Biochemist: How does a nanobody grip a largely helical surface where asparagines and acidic side chains, which need hydrogen-bond partners, lie among hydrophobic patches? Our target is a tetratricopeptide repeat protein from Paludisphaera soli, possibly just one domain of it.

Target sequence: MDRALPLLEKALARQKSRLGADHASTLNTMSNLAEAYQSAGKMDLALPLYEETLRLVRARMGPSHPDTLACMNNLAVSYQYAGRPEKAAPLLEETLERMRAELAEGHPDTLAGMNNLAAAYRQA

Starting nanobody: QVQLVESGGGLVQAGGSLRLSCAASGRTLSTYSVGWFRQAQGKEREFVATISSSGGSTYYTNSVKGRFTISRDDATNTVYLQMNSLKPEDTAIYYCAATLFLSTYGRPQPYLFPYWGQGTQVTVSS

This is the structural model for those sequences.
Amino acid sequence: MDRALPLLEKALARQKSRLGADHASTLNTMSNLAEAYQSAGKMDLALPLYEETLRLVRARMGPSHPDTLACMNNLAVSYQYAGRPEKAAPLLEETLERMRAELAEGHPDTLAGMNNLAAAYRQA
Amino acid sequence: QVQLVESGGGLVQAGGSLRLSCAASGRTLSTYSVGWFRQAQGKEREFVATISSSGGSTYYTNSVKGRFTISRDDATNTVYLQMNSLKPEDTAIYYCAATLFLSTYGRPQPYLFPYWGQGTQVTVSS
Repeated sequence: MDRALPLLEKALARQKSRLGADHASTLNTMSNLAEAYQSAGKMDLALPLYEETLRLVRARMGPSHPDTLACMNNLAVSYQYAGRPEKAAPLLEETLERMRAELAEGHPDTLAGMNNLAAAYRQA
Repeated sequence: QVQLVESGGGLVQAGGSLRLSCAASGRTLSTYSVGWFRQAQGKEREFVATISSSGGSTYYTNSVKGRFTISRDDATNTVYLQMNSLKPEDTAIYYCAATLFLSTYGRPQPYLFPYWGQGTQVTVSS
């Protein structure tokens, strides 16, 4: 894992320079790097990177796009992992609300979203 | 947008094999992580297997370990699920799904995947 970090950091810097910060490949590398930081216990690096990824995806795709919802969920999960469920809950609430606007009430994704929100409430 | 189409399902005897394909169009799969999920009649959709965008990480639900293999061929924009030693409890509609942002926590959940195929039926007779 620790050998992957320098490679991902170099790839991200190159992709930002060549492709731009909001290119799909750049955003994928940002997410992979945030995951690697999280696995290494480096939450002070992981969380800002997940937050920036969400900002860029939301600005490009809008607040209800499936990519935006995935980023919101990943950030919420990262907050839970960092022991900050109070920051995770609002993201999960918004994700669920937007899923309800797009999906039927009994849809499996809606039910899974409700379960994740309940877990965040229990952790808080 | 990435659009996904599953194929390769069908009727097979227990102990047999099938290979499912998930072909993508619209965008290349090389930047996406891909998962297979399945839904048996009357049950919730459940995780089967995932493969990372790099192809270096695979993960399987316990009931399929050693029997199923997920793989990707980015040159043909296709992900495969090789299913061996099939059992009647493997009967389900199988879906492929893609995400740019694979979850790092817990079992992969369906709502984390914004792009889905329409499904292919696998039926395993005893």

Structural biologist: Every structure here, and every gain, loss or tie in binding, is computed rather than measured. Numbering runs sequentially along each chain, not by an antibody scheme.

Biochemist: Does Leu102 to Pro, in the binder's CDR3, make it less effective at binding?

Structural biologist: No, it is predicted to be far more effective, and this variant becomes our reference for comparison. Leucine only grazes target Glu35 and Asn74, whereas proline's backbone hydrogen-bonds to Asn74. Binder Thr104 also gains packing and hydrogen bonds there, so proline's ring may hold the loop in a suitable shape.

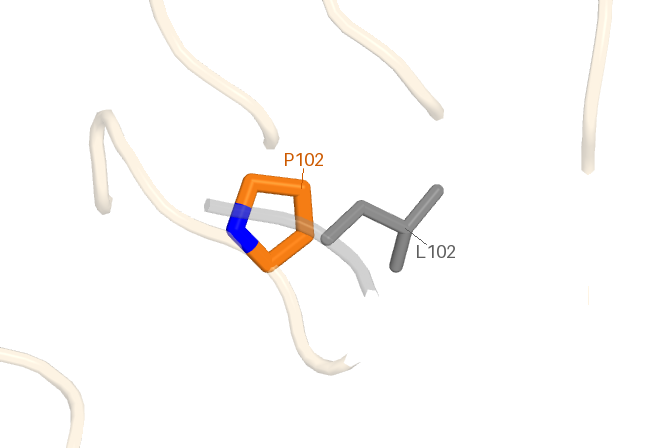
Leu102 to Pro, with the old side chain gray and the new orange; target residues, otherwise blue, are too distant to appear. Here and below, any dashes link polar atoms that lie close in one sampled model; the discussion ignores those that don't recur across predictions.

Biochemist: Can I order Tyr105 to Ser, also in CDR3, without losing binding?

Structural biologist: Yes, predicted binding improves, so the reference now carries Pro102 and Ser105. Both side chains rest against target Val77, and binder Phe101 loses contact with target Thr53. The aromatic ring seems dispensable, though these contacts don't explain the gain.

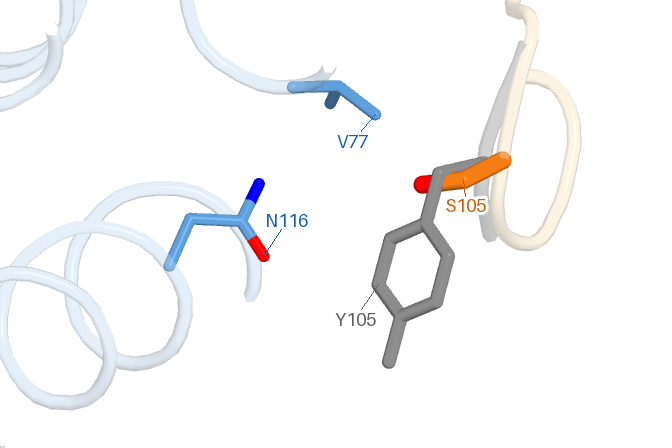
Tyr105 to Ser, with target Val77 and Asn116.

Biochemist: Is Thr104 to Val, next door, bad news for binding?

Structural biologist: Yes, very bad news in the prediction. Threonine touches target Glu35 and hydrogen-bonds to Asn74 through both side chain and backbone. Valine, similar in size but lacking the hydroxyl, loses those bonds, and binder Thr31 lets go of target Asn28. The hydroxyl probably helps seat the loop.

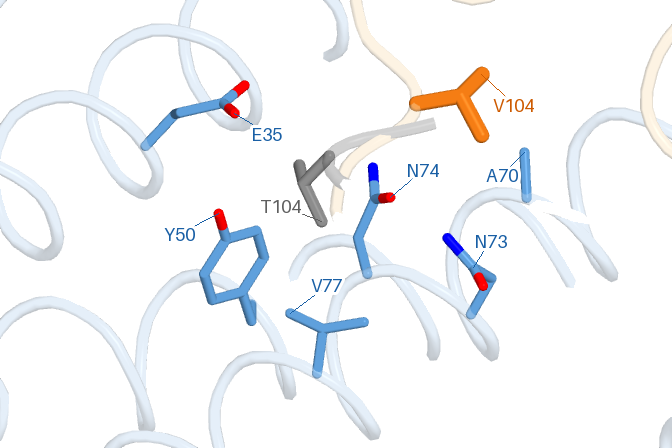
Thr104 to Val, with target Glu35, Ala70, Asn73 and Asn74.

Biochemist: How does Ser103 to Gly in CDR3 alter recognition?

Structural biologist: Predicted recognition worsens sharply. Serine only brushes target Asn74, yet the glycine variant has no reliable bound arrangement. So light a contact doesn't explain that; glycine may make the loop too flexible.

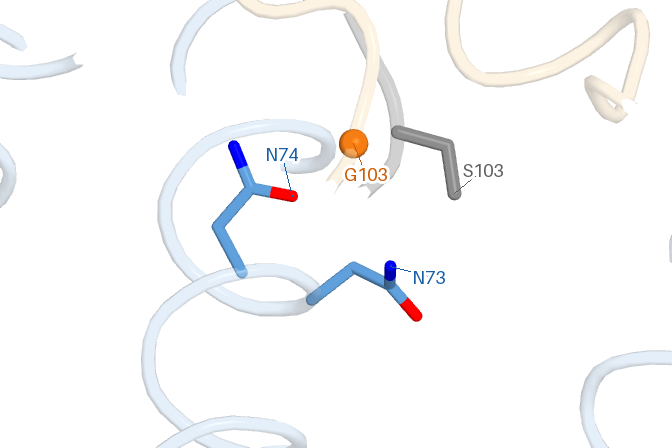
Ser103 to Gly, with target Asn73 and Asn74.

Biochemist: Does Pro114 to Arg, late in CDR3, favour binding or disfavour it?

Structural biologist: It strongly disfavours modelled binding. Proline lies against target His65 and Pro66, and with arginine the binder cannot be placed with confidence. A long, charged chain plausibly sacrifices both that compact fit and proline's backbone restraint.

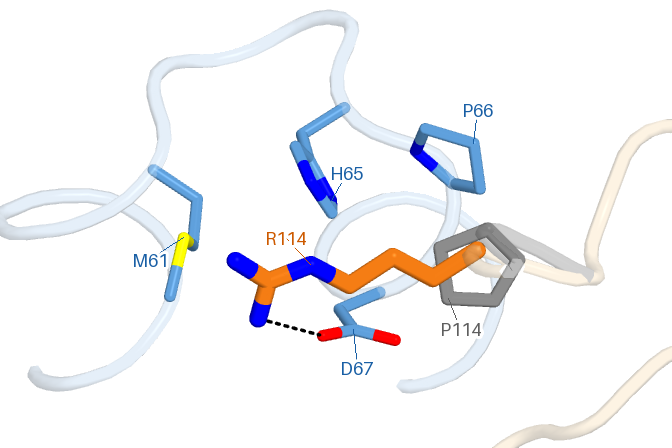
Pro114 to Arg, with target His65, Pro66 and Asp67.

Biochemist: Frankly, does Tyr111 to Ser in CDR3 hurt binding?

Structural biologist: Yes, predicted binding suffers. Tyrosine contacts target Leu69, Met99, Glu102, Leu103 and Asp109, hydrogen-bonding to Glu102 and the Arg98 backbone. Serine keeps the backbone bond to Asp109 and adds a side-chain one, which apparently cannot replace the ring's broad reach.

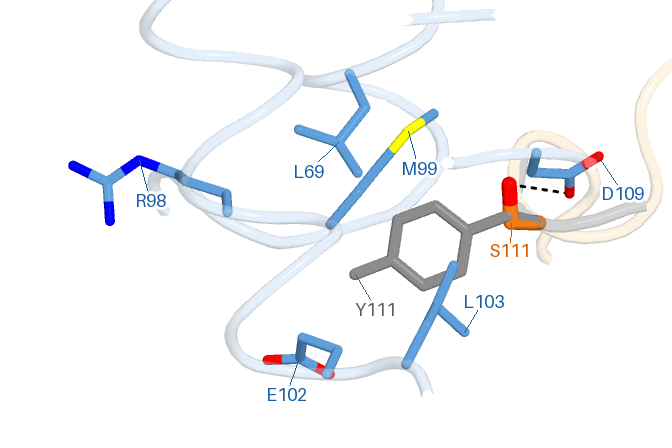
Tyr111 to Ser, with target Leu69, Arg98, Met99, Glu102 and Asp109.

Biochemist: Does Pro102 to Met render the binder less effective?

Structural biologist: Yes, far less effective, as modelled. Methionine hardly reaches target Asn74, and binder Thr104 loses its hold on that residue too. New contacts elsewhere, including a bond from binder Tyr115 to target Asp67, don't compensate. This fits the idea that proline organises the loop.

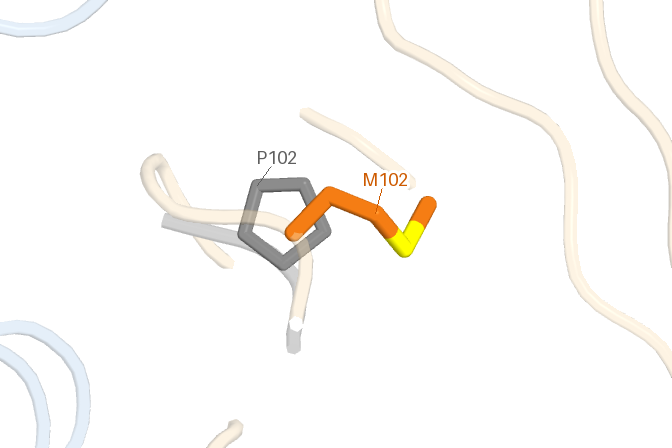
Pro102 to Met, with no target residue near enough to draw.

Biochemist: Can I order Ser53 to Arg, in CDR2, and keep binding?

Structural biologist: No, binding is expected to drop steeply. Both residues only skim target Asn28 and Asn32, but binder Thr104 loses its side-chain bond to target Asn74, and binder Tyr111 its bond to target Arg98. Arginine's bulk or charge may shift the whole binder.

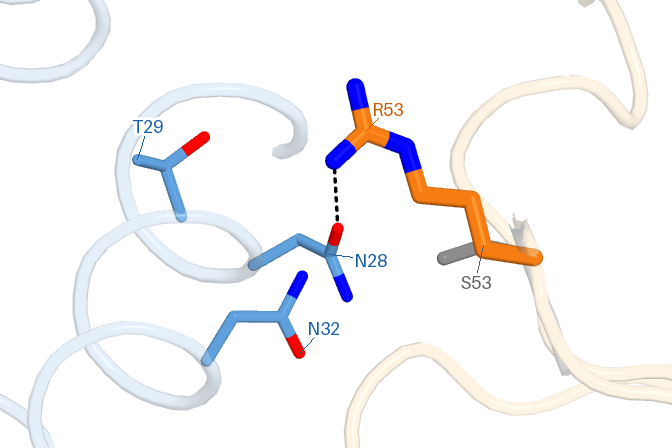
Ser53 to Arg, with target Asn28, Thr29 and Asn32.

Biochemist: Would Leu100 to Phe in CDR3 be bad news?

Structural biologist: Yes, the predicted loss is large. Leucine sits against target Ala24 while its backbone bonds to Asn28. Phenylalanine yields no trustworthy complex, perhaps because its rigid ring is too bulky for this spot.

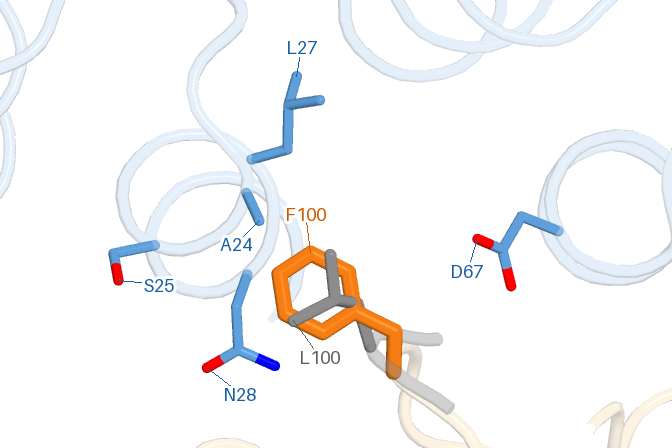
Leu100 to Phe, with target Ala24, Leu27 and Asn28.

Biochemist: How does Ser53 to Asp alter the way the binder recognises the target?

Structural biologist: Computed recognition is about unchanged, so the reference keeps serine. Aspartate turns faint contacts with target Asn28 and Asn32 into hydrogen bonds, but binder Leu100 loses its backbone bond to Asn28. The gain and loss may cancel.

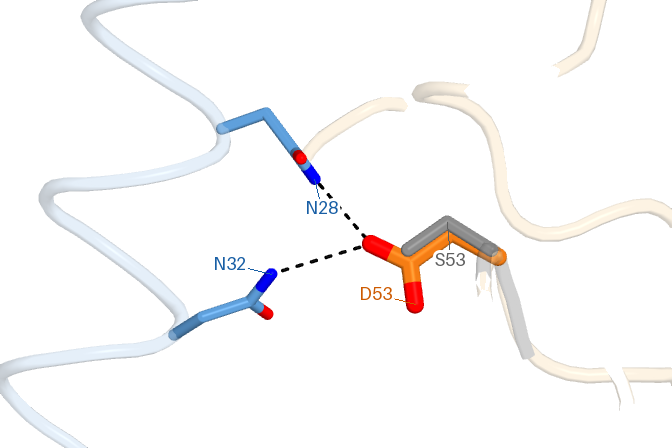
Ser53 to Asp, with target Asn28 and Asn32.

Biochemist: Does the binder edit Leu100 to Gln favour binding or disfavour it?

Structural biologist: The prediction disfavours it heavily. Glutamine retains the backbone bond to target Asn28 but gives up leucine's contact with Ala24. Taken with phenylalanine, this suggests that both hydrophobicity and shape matter here.

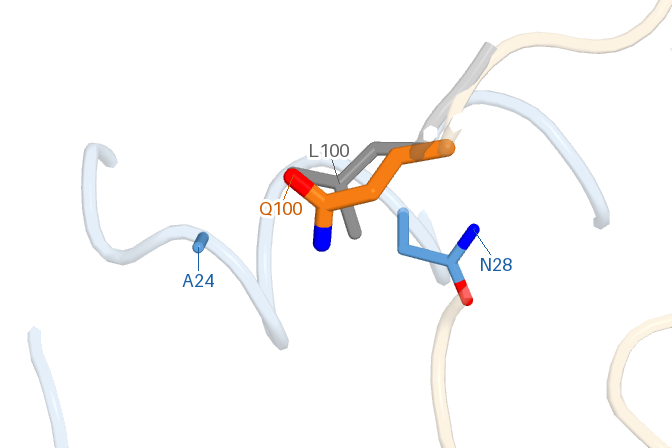
Leu100 to Gln, with target Ala24 and Asn28.

Biochemist: Plainly, is Phe101 to Leu in CDR3 bad for binding?

Structural biologist: Yes, modelled binding suffers greatly. Phenylalanine nestles among target Leu27, Ser31, Val57, Asp67 and Cys71, whereas leucine leaves the binder's position uncertain. The smaller side chain probably cannot fill this partly hydrophobic patch between helices.

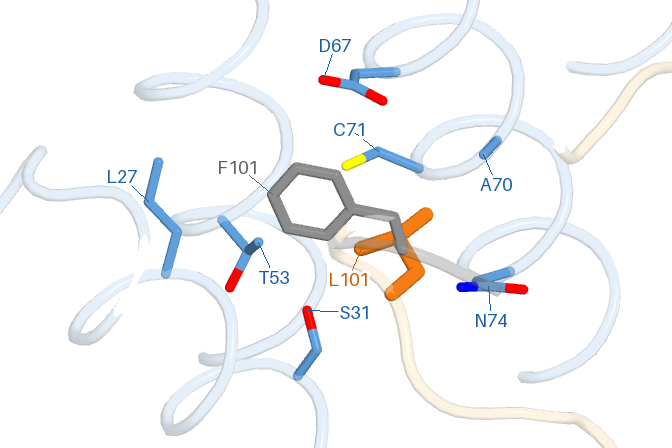
Phe101 to Leu, with target Leu27, Ser31, Asp67 and Cys71.

Biochemist: Does Leu112 to Met in CDR3 make the binder less effective?

Structural biologist: Yes, much less so in the prediction. Leucine touches target Leu69 and Ala70, while methionine keeps only Ala70. Binder Gln109 also releases target Asp109, and binder Tyr111 trades its bond to target Arg98 for one to Asn73. Leucine's branched shape may position these neighbours.

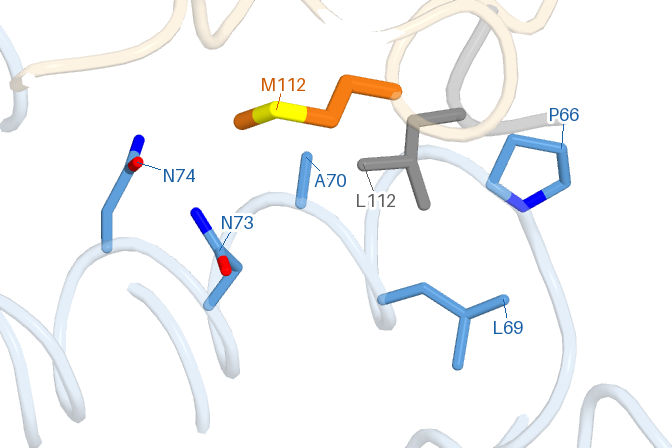
Leu112 to Met, with target Leu69, Ala70 and Asn73.

Biochemist: Can I order the binder with Ser103 to Phe without worrying?

Structural biologist: No, expect a large drop in predicted binding. Serine's glancing contact with target Asn74 gives way to no dependable complex. Since glycine also fares badly, the loop may need a small side chain here, possibly the hydroxyl itself.

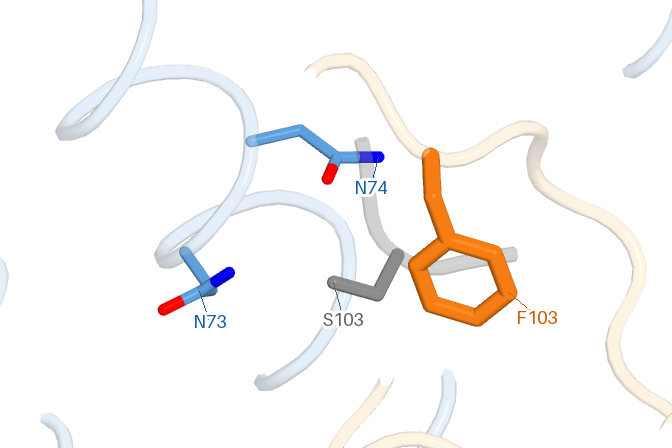
Ser103 to Phe, with target Asn73 and Asn74.

Biochemist: Is Pro114 to Glu bad news for the binder?

Structural biologist: Yes, computed binding falls a long way. No convincing arrangement replaces proline's fit against target His65 and Pro66. Nearby target Asp67 might repel glutamate, but arginine loses too, so the missing proline is the likelier cause.

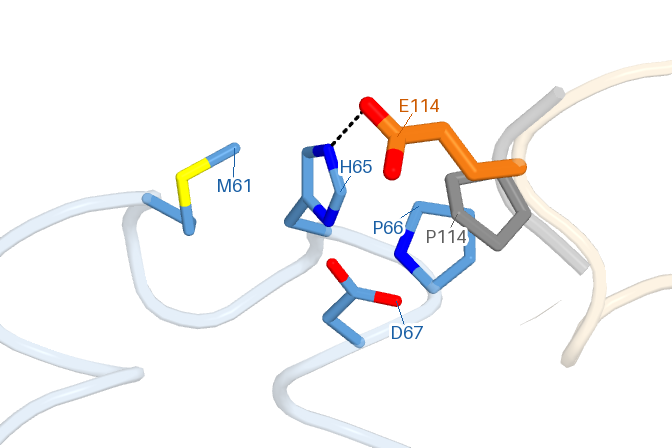
Pro114 to Glu, with target His65, Pro66 and Asp67.

Biochemist: How does Pro114 to Trp in the binder alter recognition?

Structural biologist: Modelled recognition is far worse. Tryptophan could offer target His65 and Pro66 a broad, uncharged surface, yet no credible binding mode emerges. That again points to proline's compactness or backbone geometry.

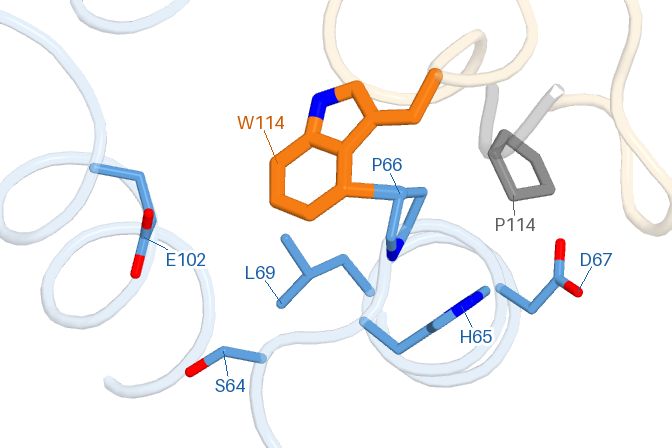
Pro114 to Trp, with target His65, Pro66, Leu69 and Glu102.

Biochemist: Does the binder edit Pro102 to Ile favour binding or disfavour it?

Structural biologist: It strongly disfavours predicted binding. With proline the backbone bonds to target Asn74; with isoleucine the complex is too uncertain to interpret. Leucine, methionine and isoleucine all trail proline, suggesting that conformation matters more here than hydrophobicity.

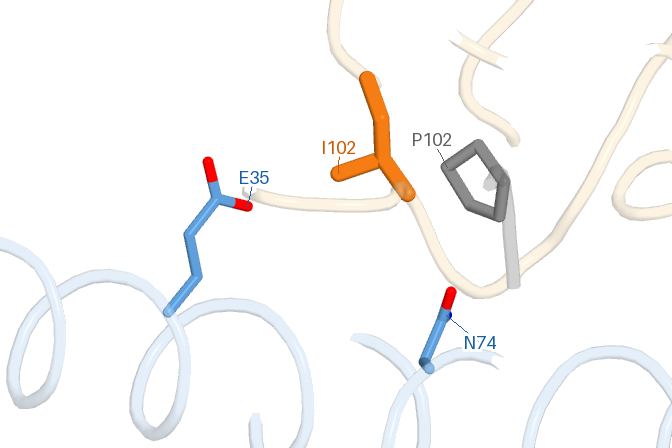
Pro102 to Ile, with target Glu35 and Asn74.

Biochemist: Which design comes out best overall?

Structural biologist: The one carrying just Leu102 to Pro and Tyr105 to Ser. It is predicted to bind far better than the start, though confidence in its interface is only moderate.

Final sequence: QVQLVESGGGLVQAGGSLRLSCAASGRTLSTYSVGWFRQAQGKEREFVATISSSGGSTYYTNSVKGRFTISRDDATNTVYLQMNSLKPEDTAIYYCAATLFPSTSGRPQPYLFPYWGQGTQVTVSS

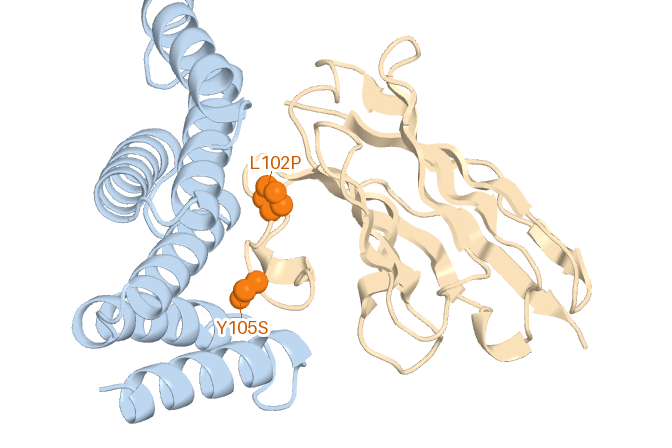
The final complex, with the target pale blue, the binder pale orange, and binder Pro102 and Ser105 side chains as orange spheres.

Biochemist: So what does this target want from a binder?

Structural biologist: The predictions favour an interface carried mainly by CDR3. Aromatic side chains at binder 101 and 111 cover the patches around target Val57 and Met99, while leucines at binder 100 and 112 meet target Ala24 and Leu69, respectively. Binder Pro102 and Thr104 supply hydrogen bonds to target Asn74, and the backbones of binder Thr31 and Leu100 do so for target Asn28.

Elsewhere in the binder, they favour proline at 114, serine at 103 and 105, and either serine or aspartate at 53. They argue against replacing either proline, removing the hydroxyl at 104, shrinking the aromatics at 101 and 111, swapping out those leucines, putting glycine at 103, or adding large side chains at 53 or 103.